# An antibody Fv against a mannose-6-phosphate isomerase-like cupin

A loop glutamate, set directly beside a leucine, marked the site on the target, a mannose-6-phosphate isomerase-like protein of the cupin superfamily. All structures and outcomes here were computed, and none was tested experimentally.

Target sequence: MGERFQVKRIQVKPRAKLSVQLHRHRAEHWVVVQGVAEVLNGDKTMTLLENESTYIPIGAKHALSNPSDTELLEIIEVQTGSYLGEDDIVRFEDDYGRV

Starting Fv: VH: QVQLQESGPGLVAPSQSLSITCTVSGFSLTSNHVNWVRQPPGKGLEWLGMITASGSKYYNSALKSRLSISKDNSKSQVFLKMNSLHTDDTARYYCARPPSQGMDYWGQGTTVTVSS VL: DIVLTQSPASLSASVGETVTITCRASGNISNPKAWYQQKQGKSPQLLVYYTDDLEDGVPSRFSGSGSGTQYSLKINSLQPDDFGSYYCQHGPVPPTFGGGTKLEIK

Predicted starting complex, target first:
Amino acid sequence: MGERFQVKRIQVKPRAKLSVQLHRHRAEHWVVVQGVAEVLNGDKTMTLLENESTYIPIGAKHALSNPSDTELLEIIEVQTGSYLGEDDIVRFEDDYGRV
Amino acid sequence: QVQLQESGPGLVAPSQSLSITCTVSGFSLTSNHVNWVRQPPGKGLEWLGMITASGSKYYNSALKSRLSISKDNSKSQVFLKMNSLHTDDTARYYCARPPSQGMDYWGQGTTVTVSS
Amino acid sequence: DIVLTQSPASLSASVGETVTITCRASGNISNPKAWYQQKQGKSPQLLVYYTDDLEDGVPSRFSGSGSGTQYSLKINSLQPDDFGSYYCQHGPVPPTFGGGTKLEIK
Repeated sequence: MGERFQVKRIQVKPRAKLSVQLHRHRAEHWVVVQGVAEVLNGDKTMTLLENESTYIPIGAKHALSNPSDTELLEIIEVQTGSYLGEDDIVRFEDDYGRV
Repeated sequence: QVQLQESGPGLVAPSQSLSITCTVSGFSLTSNHVNWVRQPPGKGLEWLGMITASGSKYYNSALKSRLSISKDNSKSQVFLKMNSLHTDDTARYYCARPPSQGMDYWGQGTTVTVSS
Repeated sequence: DIVLTQSPASLSASVGETVTITCRASGNISNPKAWYQQKQGKSPQLLVYYTDDLEDGVPSRFSGSGSGTQYSLKINSLQPDDFGSYYCQHGPVPPTFGGGTKLEIK
């Protein structure tokens, strides 16, 4: 972790998803290292296979979900920008059931 | 160079299990995914499942309860097992390598007939 | 799950004609599409990946196009060797195939 970057490992359990969110001061790069990801990136919805990646610009809405009933999804998230505090987040919906 | 070859039983009785082996060469199973696809006589292509380079497994939701995919990286072999066969499972079974957005190499396929 | 509706289901055309096969997706998913050719008794062969990129060795008279829910495969100047079945495919997981188009040369 440095002044202008942070690296996180994110594990997403079967069927789980993270809420729709954006960040005002950082971009994110996601690399799928295990499993398959369903991704919202701005206005695009796509599926990423292992070893695929996507760039999430500053201010873009994004979400991550694991479509598998049984397999773990793991990504490496690289955050880059002028401010990397955990409070730089705007959330739009609850990811714990979509309902 | 890159090759996939399926080996299966040919004829299988209803209610029994199907086992097919895909033997690959020219690429590593630790760096590549493998799909299973079948084609009933005179019909279209149906995806069955995939095993990823890391070993994660994904199945056609309609067939999931009867399917199992595994692999042996050191032997360059991928295995498909299907339980509780019935005559609708008669098809040509393929393994294929997806480069990410398509399947660039396919085996020749092995025909499995489910009949008493 | 994305359903692909491929049309037409069958097609007859003469050598030298231009034909277009369409594939309509049930949802607007940004993943690109693939197209396959399958000759009678043979394995499918990849023609197009990433919606409009030709696989190595595929003649330039084949082309793919599309976006959103609408995708097409075009074959210019049809040759006798082009008869067979054609399939579109969505996604890496789960891959979904169109129902196929049987192309017969008159």

Numbering is sequential along each chain rather than by an antibody scheme. The heavy chain initially met that glutamate, target E50, and the acidic E52, D69 and E71, while the light chain followed target K44 to T47. Both touched target L49. Each round was built on, and compared with, the current lead.

## CDR-H2 and CDR-L1

Once heavy Y58H and light S30G were made in round 1, the predicted interaction was severely undermined. Heavy Y58 had rested against target G35, V36 and E71 and hydrogen-bonded to the V36 backbone, while light S30 had touched target K44 and paired backbones with T45. The variant could not be placed reliably, and neither mutation could be blamed alone.

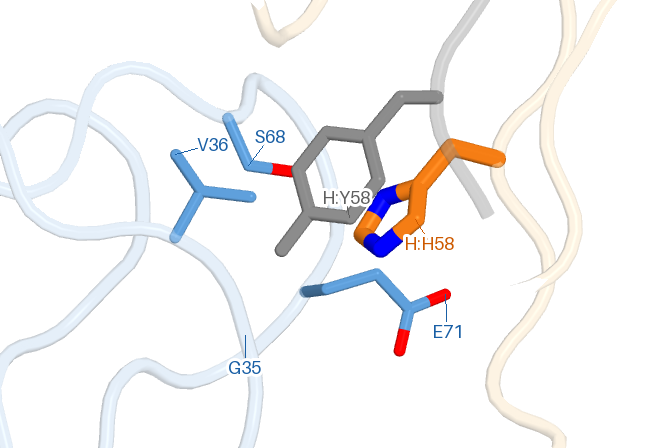
Heavy Y58H near target G35, V36 and E71, with the old side chain gray, the new one orange and target residues blue. Here and below, any dashes link polar atoms that lie close in one sampled model; the text goes by what most predictions agree on, which may be fewer bonds.

Round 2, light N31K, was a large predicted setback. The asparagine had lain against target M46 and T47 and hydrogen-bonded to the T47 backbone. No dependable binding mode emerged with lysine, whose long, charged side chain may have been unable to reproduce that close fit.

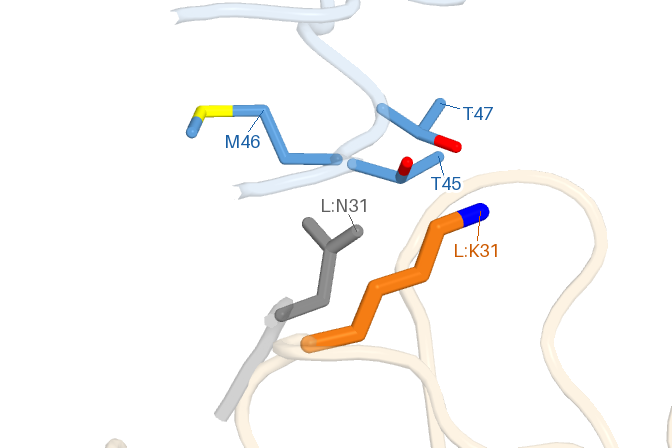
Light N31K, overlaid on the earlier pose, near target T45, M46 and T47.

In round 3, the predicted affinity of the heavy T52V, light I29P variant decreased sharply. Valine lacked the hydroxyl with which heavy T52 could bond to target E50, and proline might have distorted the loop where light I29 met target T45. With the complex poorly defined, either explanation remained possible.

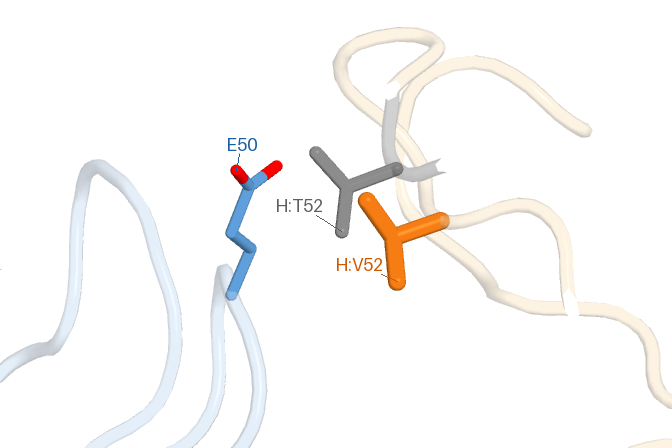
Heavy T52V beside target E50.

## The light-chain loops

With light P95W in round 4, the modelled complex seemed more tightly bound, and this variant became the current lead. The CDR-L3 proline had made no lasting target contact, whereas tryptophan just reached target L49. A large ring suited that hydrophobic neighbour, although so faint a contact may not explain the whole gain.

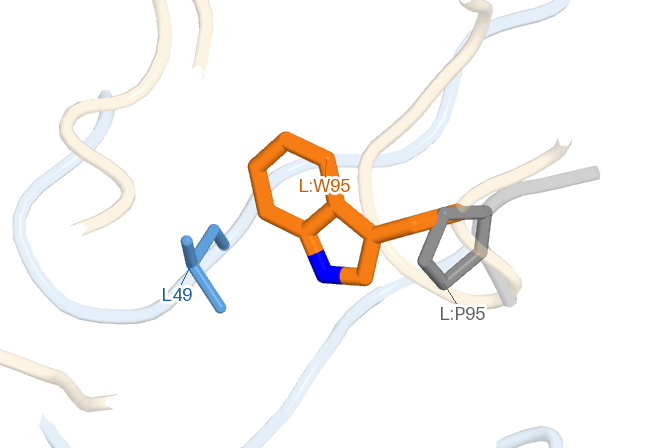
Light P95W beside target L49.

Once light N31L was introduced in round 5, the computed interaction was greatly weakened. Leucine kept contact with target M46 but lost T47, and the backbone bond between light S30 and target T45 also disappeared. Being similar in size to asparagine but nonpolar, leucine suggested that the amide helped align this loop with the target strand.

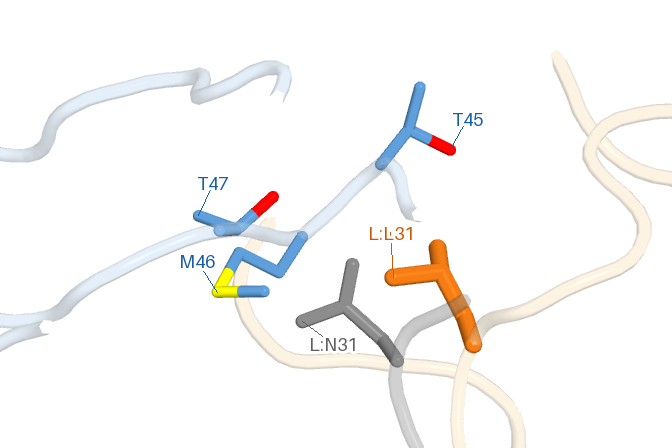
Light N31L near target T45, M46 and T47, with the old binder overlaid on the new pose.

Round 6, combining light S30N and N31E, was a predicted setback. Light N30 only grazed target D43 and T45, and light E31 only grazed T45 and T47. The hydrogen bonds to the strand backbone were gone, although heavy Y58 gained contact with target S68. Glutamate could not donate a side-chain hydrogen bond as asparagine had, a plausible but unisolated cause.

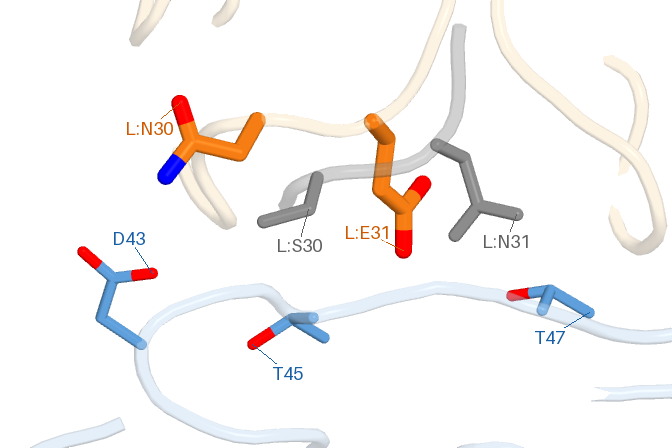
Light N31E and S30N near target D43, T45 and T47, with the old binder overlaid on the new pose.

## Around target L49 and E50

In round 7, the expected affinity of the heavy T52W, light P92L variant fell steeply. Heavy T52 had bonded to target E50, and light P92 had nestled against target T47 and L49. Both replacements were bulkier and may have crowded the interface, but no reliable arrangement was obtained to show this.

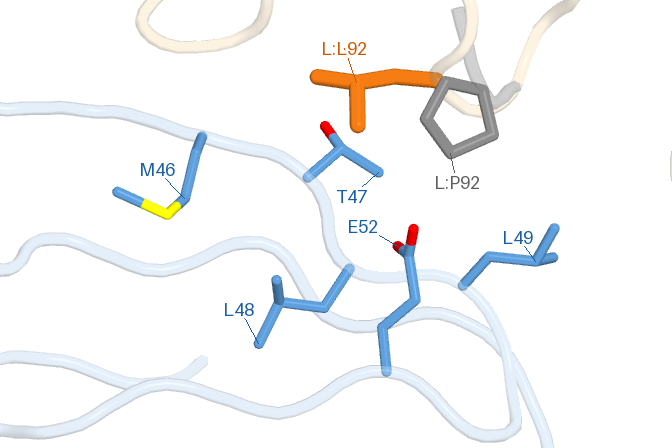
Light P92L, overlaid on the earlier pose, near target T47 and L49.

With heavy T52S alone in round 8, the modelled complex seemed more loosely bound. Serine preserved the hydrogen bond to target E50 but no longer fitted closely against it. Threonine's methyl group therefore appeared to contribute alongside its hydroxyl.

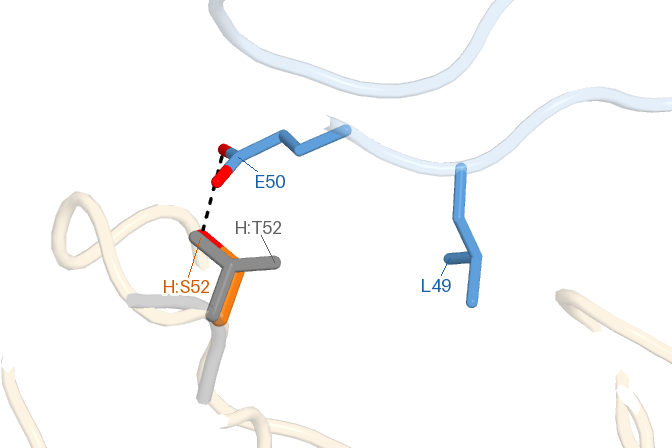
Heavy T52S near target L49 and E50.

Once heavy S31D was made in round 9, the predicted interaction remained much as in the current lead, which was retained. This CDR-H1 serine had only brushed target N51, and aspartate made no persistent contact. The position was probably too peripheral for the added charge to matter.

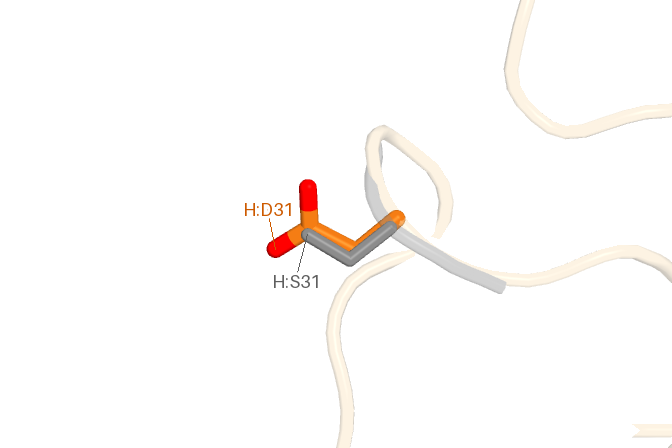
Heavy S31D, with no target residue close enough to be drawn.

Round 10, pairing heavy K57I with light P92N, was a major predicted setback. Heavy K57 had lightly touched target E71, and light P92 had adjoined target T47 and L49. The variant had no well-defined position on the target. Losing a positive charge near an acid, or a rigid nonpolar ring beside a leucine, could each have contributed.

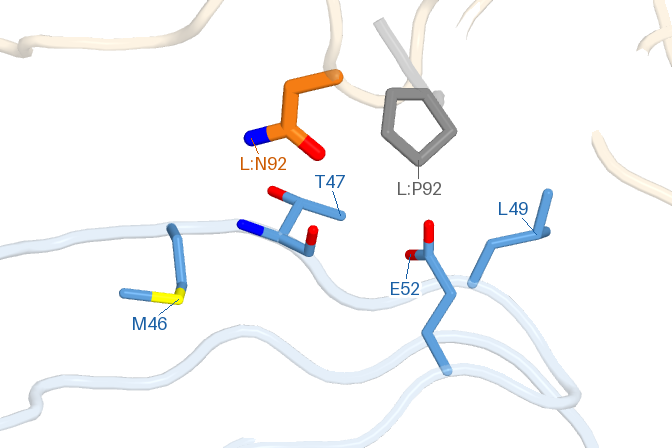
Light P92N, overlaid on the earlier pose, near target T47 and L49.

In round 11, the heavy S54I variant's computed affinity decreased. Serine had hydrogen-bonded to target E50 through both backbone and side chain, whereas isoleucine merely leaned on Q34 and E50. Heavy S56 also lost target E71, while light I29 gained target M46. Nonpolar contact seemed a poor exchange for bonds to a carboxylate.

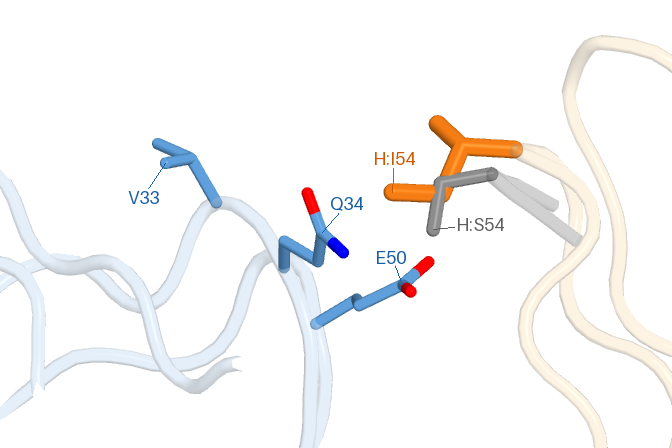
Heavy S54I near target Q34 and E50.

## CDR-H3, CDR-H2 and CDR-L1

With heavy Y58R and heavy S100N in round 12, the modelled complex seemed far more loosely bound. These mutations removed the aromatic ring beside target G35, V36 and E71 and the serine bonded to target E52. No trustworthy placement resulted, so their effects were not separable, but the nearby acids evidently did not guarantee a benefit from arginine.

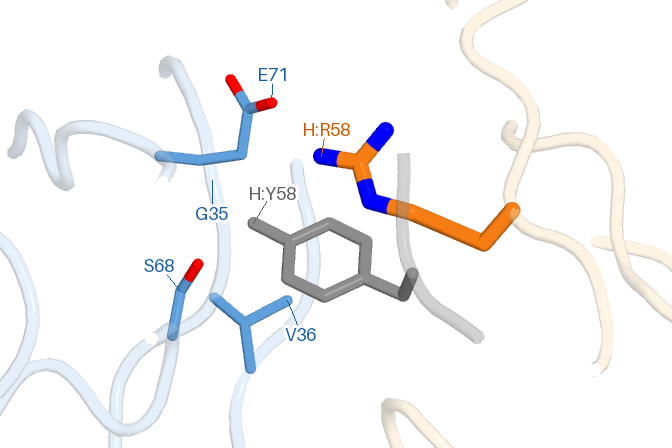
Heavy Y58R near target G35, V36 and E71.

Once heavy G102S and light S30N were made in round 13, the predicted interaction was strengthened, and both were carried forward. Light N30 gave up target M46 but kept K44 and the backbone pairing with T45, and added a side-chain bond to the T45 backbone. Heavy position 102 had no steady contact before or after, though an indirect effect remained possible. The contrast with round 6 suggested that light N30 worked best with light N31 intact.

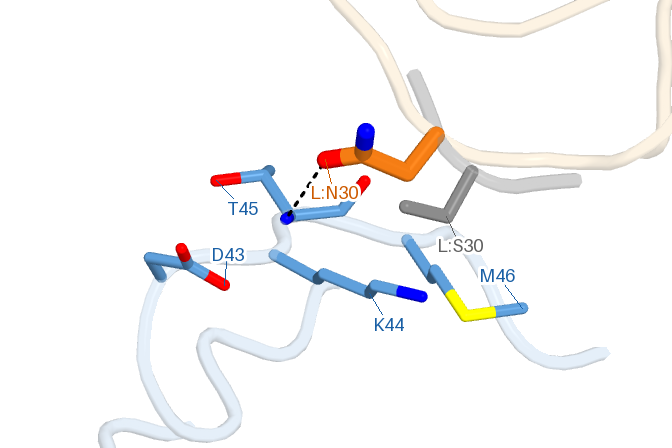
Light S30N near target K44, T45 and M46.

Round 14, heavy S56D, was a large predicted setback. Aspartate kept serine's contact with target E71 and bonded to Q34, but placed a negative charge near E50 and E71. Repulsion probably unsettled the wider interface: heavy T52 lost its close fit to target E50, heavy S100 its bond to target E52, and light W95 its contact with target L49.

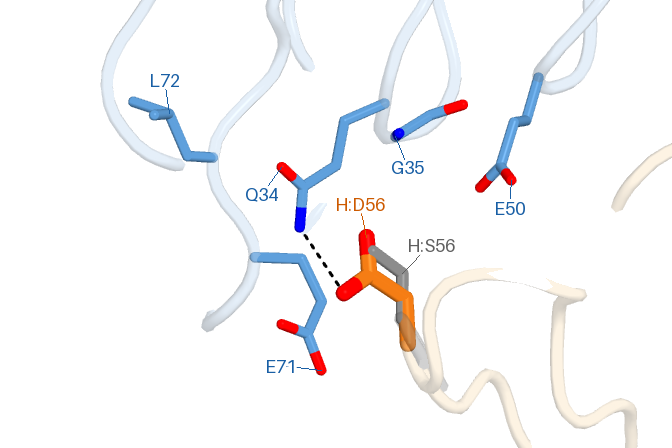
Heavy S56D near target Q34, E50 and E71.

In round 15, the predicted affinity of the heavy A53M, heavy P98I variant increased, and both mutations were kept. Alanine had scarcely reached target E50, whereas the longer methionine lay against E50 and N51. Heavy I98, like the proline, only skimmed target L49. Heavy K57 gained a bond from its backbone to target E71, and heavy Q101 bonded to the target T47 backbone. Methionine offered the more visible explanation but was not tested alone.

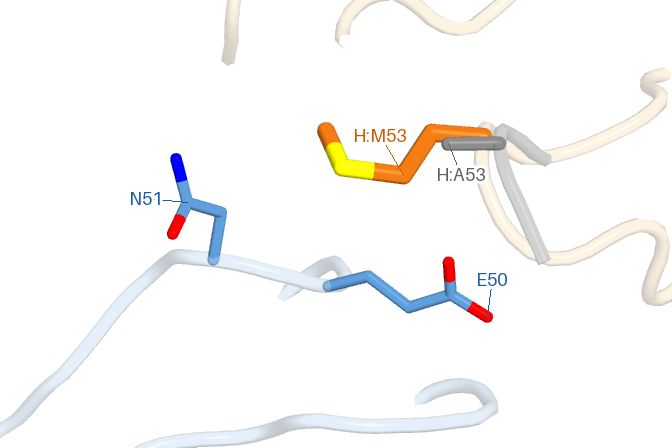
Heavy A53M beside target E50 and N51.

## The complete interface

The round 15 design was the best overall, with a confidently modelled interface and much stronger predicted binding than the start. It carried heavy A53M, P98I and G102S, and light S30N and P95W.

Final Fv: VH: QVQLQESGPGLVAPSQSLSITCTVSGFSLTSNHVNWVRQPPGKGLEWLGMITMSGSKYYNSALKSRLSISKDNSKSQVFLKMNSLHTDDTARYYCARIPSQSMDYWGQGTTVTVSS VL: DIVLTQSPASLSASVGETVTITCRASGNINNPKAWYQQKQGKSPQLLVYYTDDLEDGVPSRFSGSGSGTQYSLKINSLQPDDFGSYYCQHGPVPWTFGGGTKLEIK

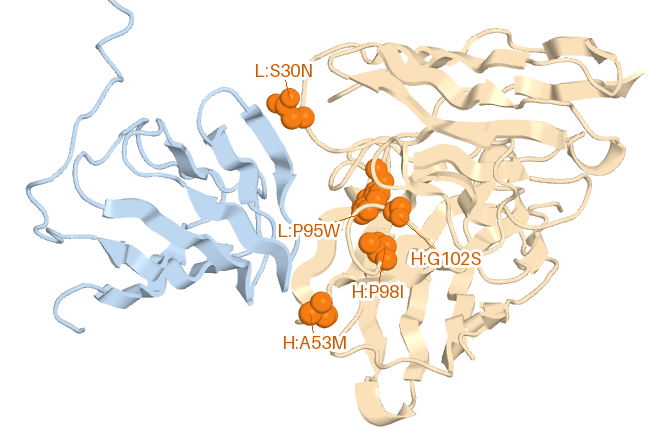
The whole final complex, with the target pale blue, the binder pale orange and side chains that differ from the start as orange spheres.

The predictions favored small hydroxyl side chains around target E50, namely heavy T52 and S54, with heavy H33 and M53 alongside. At target L49 they favored nonpolar surface from heavy M50 and light P92 and W95. Along the strand from target K44 to T47, they favored amides able to bond to the backbone, especially light N31, accompanied by N30. Heavy Y58 over target G35 and V36, heavy S100 and Q101 at target E52, and a salt bridge from heavy K64 to target D69 completed the main contacts, although their individual contributions were not isolated.

The predictions disfavored an acid at heavy 56, nonpolar bulk at heavy 54, trimming heavy T52 to serine, and lysine or leucine at light 31. Replacements of heavy Y58 and light P92 also fared poorly, but were only tried in pairs. Added bulk appeared most useful where the original residue barely reached the target and no hydrogen bond was sacrificed.